# Side-chain preferences at an antibody interface with ferredoxin

This site on ferredoxin presents a largely polar surface, spread over helices and loops and rich in arginine, lysine and glutamate. A binder must make up for the water it displaces from these groups while fitting their uneven shape. The binder here is an antibody Fv. Every structure and outcome below is computed, and none is measured.

Target sequence: MAKINVKGYGTYTIENGTKLVNALEDHGVDILHRCGGKARCTTCRVEVLAGDLGAMNEMEQALIQSKGLPDNVRLSCQVTVQEDADIVPVMTVQKDGLDPGPRPAE

Starting Fv: VH: QVQLVQSGAEVKKPGASVKVSCKGSGYNFTKHFIHWVRQAPGQRLEWIGEIFPKFSITKYNQKFKGRVTLTVDISASTAYMELSSLRSEDTAVYYCARMGKRYELDIWGQGTLVTVSS VL: DVVMTQSPLSLPVTPGEPASISCRSSQSLQESPDNDGLNWYLQKPGQSPQLLIYGGSNRASGVPDRFSGSGSGTDFTLKISRVEAEDVGVYYCMQDDFYPATFGQGTKVEIK

In silico complex, binder last:
């Protein structure tokens, strides 16, 4: 189990090995995932305030590098929860007024 | 200067395969997706797929899945598109294009005409 | 697939007059306030497409300021404030928010 603090929402206990974007949505965080977790978009991005979300997979690295995203940004649809972290969802339904998109595959 | 230079025109028979090359220069080839787009005579542009050279990560338009293969040779700064089981409907100009950081296809190759005729 | 619909498909213009091209998507394209995923391209006769507008409203490097893009969500517009002879060709809108990326039918702009 890992504790994920989501600024503006709460702290959630999440089972290790769970896809971060799906765990956030299941706890009521309205994070966007417009491409459905297919590493096509960056709407599922989170900023890491503290802790570590683990190693990036190659799909995440490719998208981050090609889009020039900051060093502290991760794509929650490409993250498997392993450790405690403090994060900020960057794009959400309430802030951005957009439909969240299809639920990412587990 | 940033440019993409494609291989020359090809004439093929139905059932054959074609492999089009796209050589990038003037930028870091490994850090940009290369997209492939085609345009049949009198038709709109049609997206085929994309590849990220550093990891050879590909995504394909499902319309072409099973017939198209995208590859790269990083040492030659060259991307390849291979289309198999050619049909007359595959007659088109095939373009490679580089994706910039804002989702834009900012640099395009000159195009490669592939003609499929019996 | 997201369907992109352009209007008009043919646009004869007199040099010096304004031109306007509409593009409608079958799904909302607003990924974020700063990234719509909607691009505009010009394909001049005998040439490859070239980027004009990205993110709905941002001019690409070297594109004259007579070109402007506007709109959001499902309705987008490309305007040319004063058409010049060098502006002839086929204009395409493109979405890249959803797999697969898709293009409009094209709008052929020509001097009458």

Binder residues carry H: or L: for the heavy or light chain, and unprefixed residues belong to ferredoxin. Numbering is sequential along each chain. Each design is made from, and compared with, the best so far, called the incumbent.

## The heavy chain and the helical face

The first design makes the change H:F33I in CDR-H1, where the phenylalanine rests against Ser66. It is predicted to bind more weakly than the starting Fv. The variant cannot be placed reliably on the target, so its contacts are unknown; a branched side chain may be a poor substitute for the flat ring.

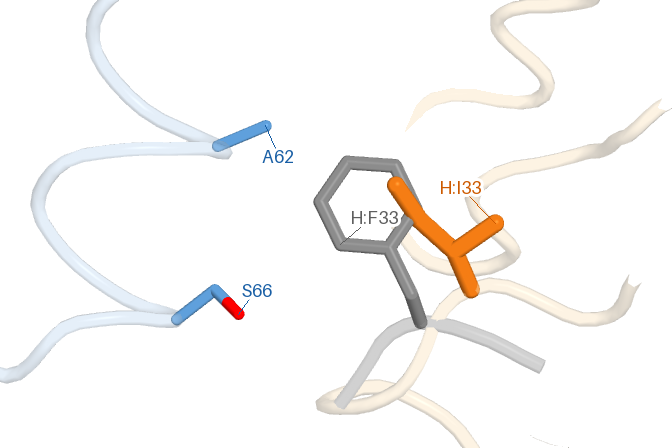
H:F33I beside Ala62 and Ser66, with the old side chain in gray, the new one in orange and target residues in blue. Only one of the repeated predictions is pictured each time, with dashes for its possible hydrogen bonds; a bond that most other predictions lack is treated as absent in the text.

In CDR-H2, H:F52L replaces a ring that lies on Ala62 and Ser66. The predicted effect is negative, and no dependable binding geometry emerges. Since leucine is also hydrophobic, the breadth of the ring may be what suits these small helix residues.

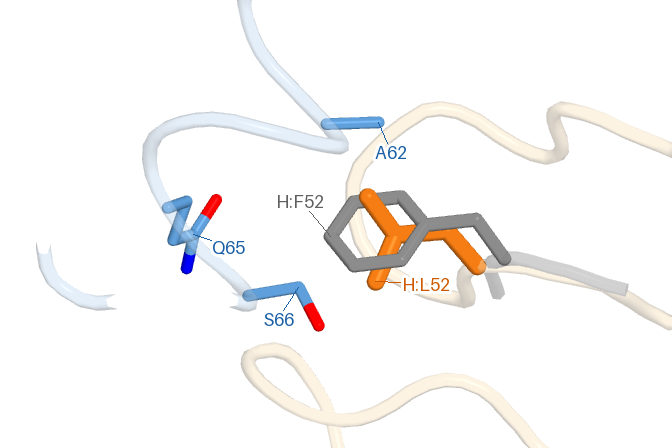
H:F52L with Ala62, Gln65 and Ser66.

H:F55K puts a positive charge where phenylalanine contacts Glu58 and Gln61. The change is computed to be unfavorable. Lysine could in principle pair with Glu58, but the modelled complex is too uncertain to show whether it does. Ring packing along the carbon portions of these side chains is plausibly worth more.

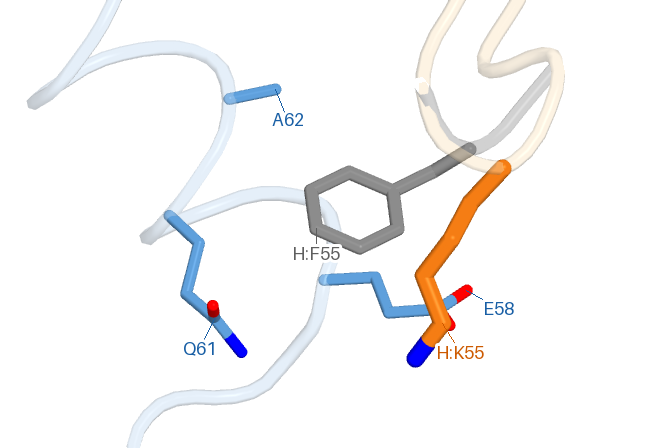
H:F55K laid onto the incumbent's pose, with Glu58, Gln61 and Ala62.

H:G100H adds a side chain at a CDR-H3 glycine that has no consistent target contact. Weaker binding is predicted, and the starting Fv remains the incumbent. There is no trustworthy structure to explain this, although the loop may need glycine's small size or backbone freedom.

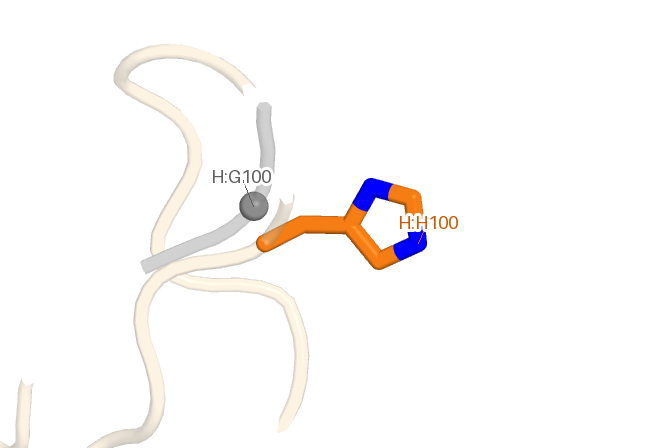
H:G100H, with no target residue near enough to draw.

## CDR-L3 and the loop around Cys35

L:D97L exchanges an aspartate that only grazes Arg40 for a nonpolar residue of similar shape. This design is predicted to bind far more tightly and becomes the incumbent. L:Leu97 nestles against Arg34, Cys35 and Arg40, while L:Tyr99 gains contact with Lys38. The cysteine and the arginines' methylene groups probably offer a nonpolar surface that suits leucine better than a poorly paired carboxylate.

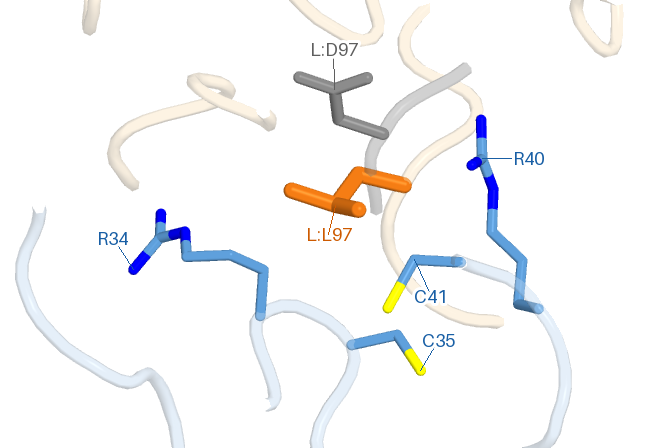
L:D97L with Arg34, Cys35, Arg40 and Cys41.

Next door, L:F98Q replaces a phenylalanine that leans on Pro102. The predicted effect is negative, so phenylalanine stays. Glutamine hydrogen-bonds to the Arg34 backbone and touches Cys35, but this apparently does not repay the loss of ring-on-proline packing and the cost of desolvating an amide.

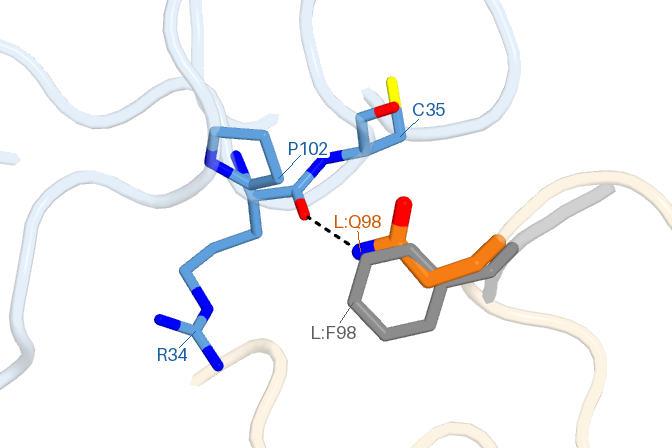
L:F98Q with Arg34, Cys35 and Pro102.

L:L97Y places an aromatic ring where leucine meets Arg34, Cys35 and Arg40. It is computed to be strongly unfavorable, and leucine is retained. Tyrosine keeps Arg34 but trades Cys35 and Arg40 for Cys41. Elsewhere, L:Ser28 gains a hydrogen bond to Arg34 and H:Phe55 loses contact with Gln65, suggesting that the larger side chain shifts how the Fv sits.

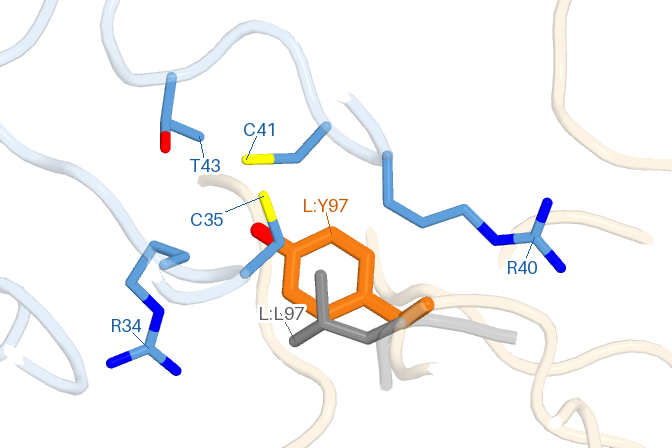
L:L97Y with Arg34, Cys35, Arg40, Cys41 and Thr43.

## The heavy chain from Glu58 to Lys67

H:I57V removes one carbon from a CDR-H2 side chain touching Glu58 and Met59. The predicted effect is positive, and the change is carried forward. Valine keeps both contacts and also reaches Ala62, while H:Tyr103 picks up Leu63 and L:Phe98 picks up Cys35. The smaller residue may let the surfaces settle closer together.

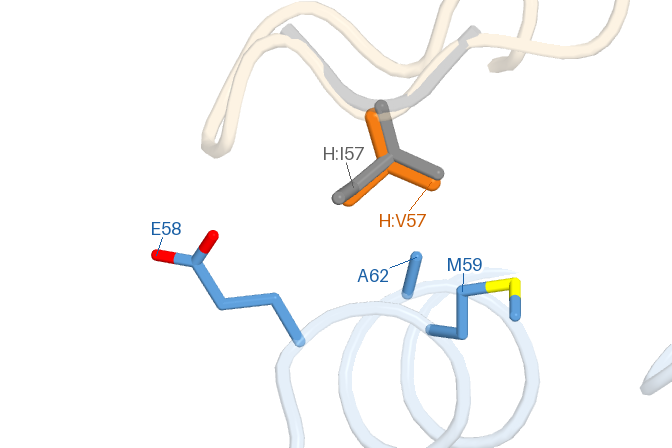
H:I57V with Glu58, Met59 and Ala62.

In CDR-H3, H:Y103S replaces a tyrosine that hydrogen-bonds to the Arg40 backbone and lies against Arg40, Leu63 and Lys67. The design is predicted to bind more tightly and takes over as incumbent. Serine gives up those contacts for a hydrogen bond to Lys67. The ring may have been crowded despite its contacts, so that a small polar group fits at lower cost.

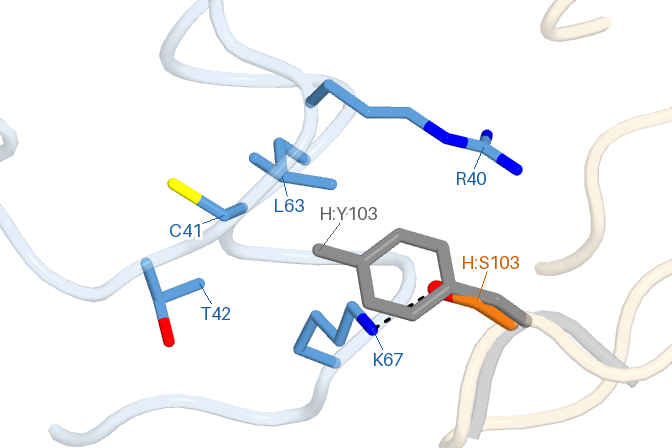
H:Y103S with Arg40, Cys41, Thr42, Leu63 and Lys67.

## CDR-L3 and CDR-L1

L:L97Y is now made alongside H:Val57 and H:Ser103, in an incumbent whose leucine touches Arg34 and Cys35. Much weaker binding is predicted, and the change is dropped. Tyrosine again contacts Cys41 in place of Cys35. L:Tyr99 gains a hydrogen bond to Arg40, and L:Ser28 loses its backbone hydrogen bond with Arg34. The same result in both backgrounds points to a poor local fit for the ring.

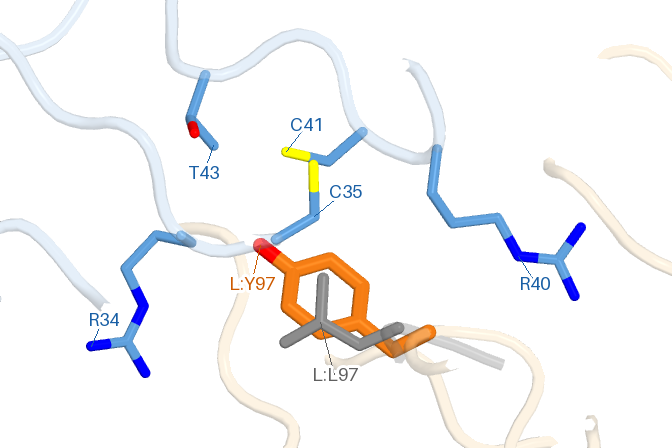
L:L97Y with Arg34, Cys35, Arg40, Cys41 and Thr43 of the target.

L:P33Y changes a CDR-L1 proline that sits against the target's Asp96. Predicted binding is about the same, and the incumbent stands. Tyrosine finds no stable partner, which suggests that the proline contact contributes little.

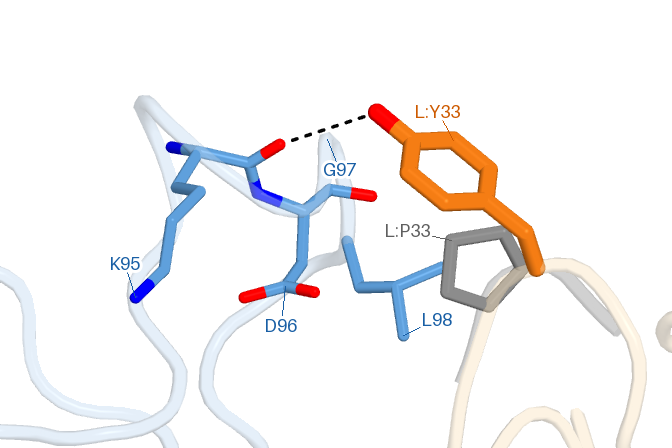
L:P33Y with the target's Lys95, Asp96, Gly97 and Leu98.

L:D96S removes the charge from a CDR-L3 residue that touches Arg40 and forms a backbone hydrogen bond with it. The computed effect is neutral, so aspartate stays. Serine loses the packing but preserves the hydrogen bond, which likely depends little on the side chain.

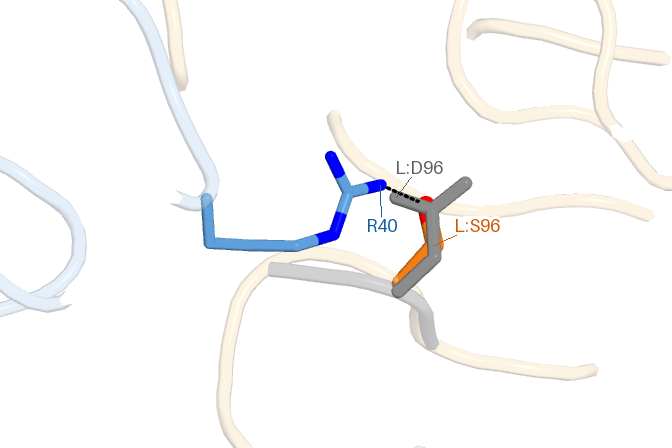
L:D96S with Arg40.

L:Q30E introduces a charge where glutamine contacts the target's Leu98 and makes a backbone hydrogen bond to Arg34. No clear difference is predicted, and the change is not kept. Glutamate retains both interactions, which may be why, and L:Glu31 gains a contact with Cys41 without evident benefit.

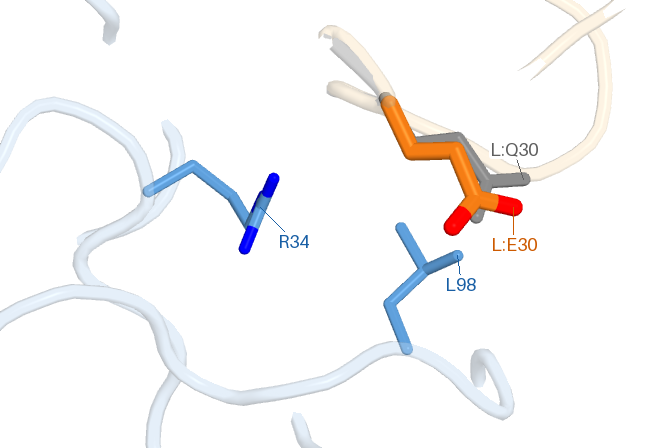
L:Q30E with the target's Arg34 and Leu98.

## Around Arg40 and the rim

H:M99E replaces a CDR-H3 methionine that lightly brushes Arg40 and Ser66. The design is predicted to bind about as tightly as the incumbent, which is retained. Glutamate forms a salt bridge with Arg40, but the cost of stripping water from the charges may cancel the gain.

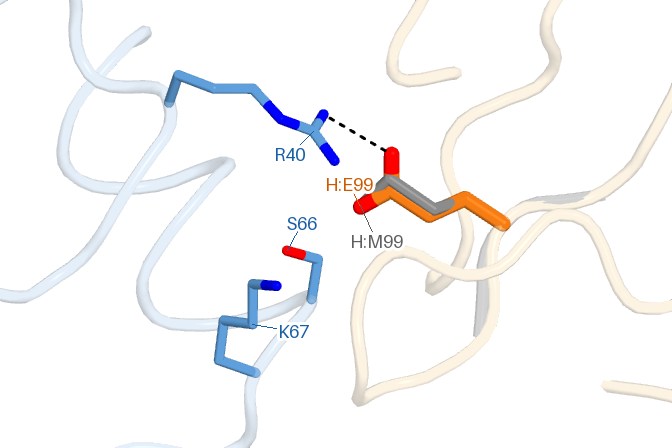
H:M99E with Arg40, Ser66 and Lys67.

L:Y99D substitutes an acid for the CDR-L3 tyrosine lying along Lys38 and Arg40. Computed binding hardly moves, and tyrosine remains. Aspartate loses Lys38 but contacts Arg40 and forms a salt bridge with it, while L:Leu97 gains Cys41. The positive charge of H:Lys59 now lies close to Arg40, so attraction, repulsion and lost packing may roughly balance.

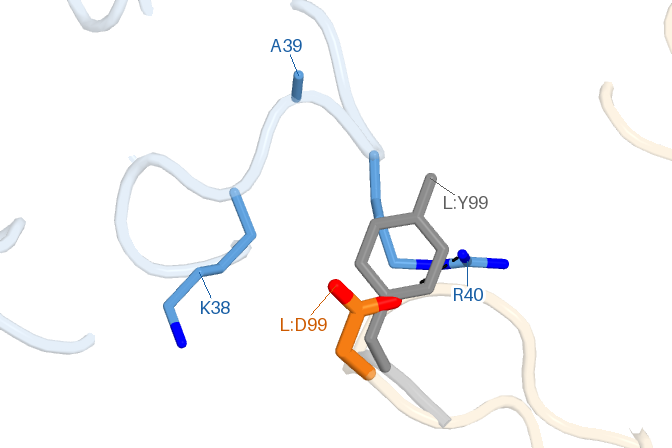
L:Y99D with Lys38, Ala39 and Arg40.

In CDR-H1, H:K31P replaces a lysine in marginal contact with Gln65 and Ser66. The predicted effect is neither positive nor negative, and the incumbent is unchanged. Proline is just as loosely engaged with those residues, consistent with a peripheral position.

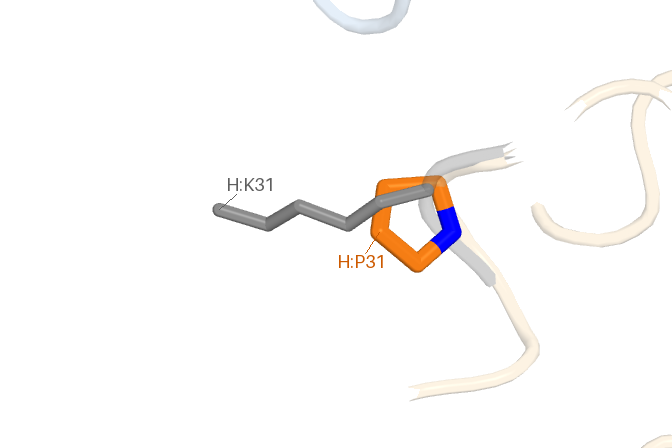
H:K31P, with no target residue near enough to draw.

L:P33R puts a long, basic side chain in place of the proline touching the target's Asp96. Binding is predicted to stay much the same, so proline is kept. Arginine maintains that contact and hydrogen-bonds to the Lys95 backbone, a gain perhaps offset by restraining a flexible side chain.

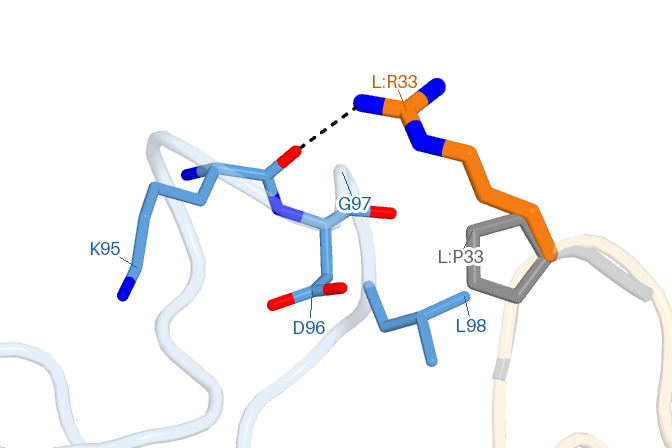
L:P33R with the target's Lys95, Asp96, Gly97 and Leu98.

## The whole interface

The best design of the series combines L:D97L, H:I57V and H:Y103S. It is predicted to bind far more tightly than the starting Fv, and its interface is modelled with confidence.

Final Fv: VH: QVQLVQSGAEVKKPGASVKVSCKGSGYNFTKHFIHWVRQAPGQRLEWIGEIFPKFSVTKYNQKFKGRVTLTVDISASTAYMELSSLRSEDTAVYYCARMGKRSELDIWGQGTLVTVSS VL: DVVMTQSPLSLPVTPGEPASISCRSSQSLQESPDNDGLNWYLQKPGQSPQLLIYGGSNRASGVPDRFSGSGSGTDFTLKISRVEAEDVGVYYCMQDLFYPATFGQGTKVEIK

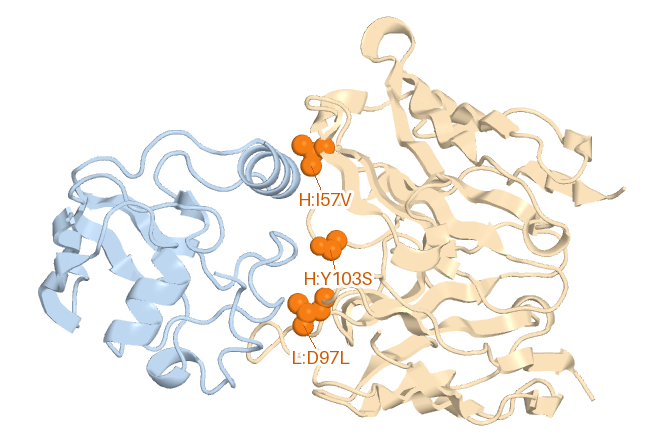
The final complex, with ferredoxin in pale blue, the binder in pale orange and the side chains changed by L:D97L, H:I57V and H:Y103S as orange spheres.

On the helical face, the predictions favor rings at H:Phe33, H:Phe52 and H:Phe55, which together cover Glu58, Gln61, Ala62, Gln65 and Ser66. Beside them they favor smaller residues: H:Val57 against Glu58 and Met59, H:Ser103 bonded to Lys67, and H:Gly100 within CDR-H3.

On the target's loops, the strongest predicted preference is for a medium-sized aliphatic residue, L:Leu97, against Arg34 and Cys35. Its neighbor L:Phe98 supplies a ring for Cys35 and Pro102. Backbone hydrogen bonds link L:Ser28 and L:Gln30 to Arg34, and L:Asp96 to Arg40. Positions L:30, L:33, L:96, L:99, H:31 and H:99 tolerate the substitutions tried.

The predictions argue against tyrosine or aspartate at L:97, histidine at H:100, and trading the interface phenylalanines for the nonaromatic residues tried. Added salt bridges to Arg40 bring no clear computed gain. Despite its many charges, this site is predicted to reward side chains of well-matched size and shape more than extra ion pairs.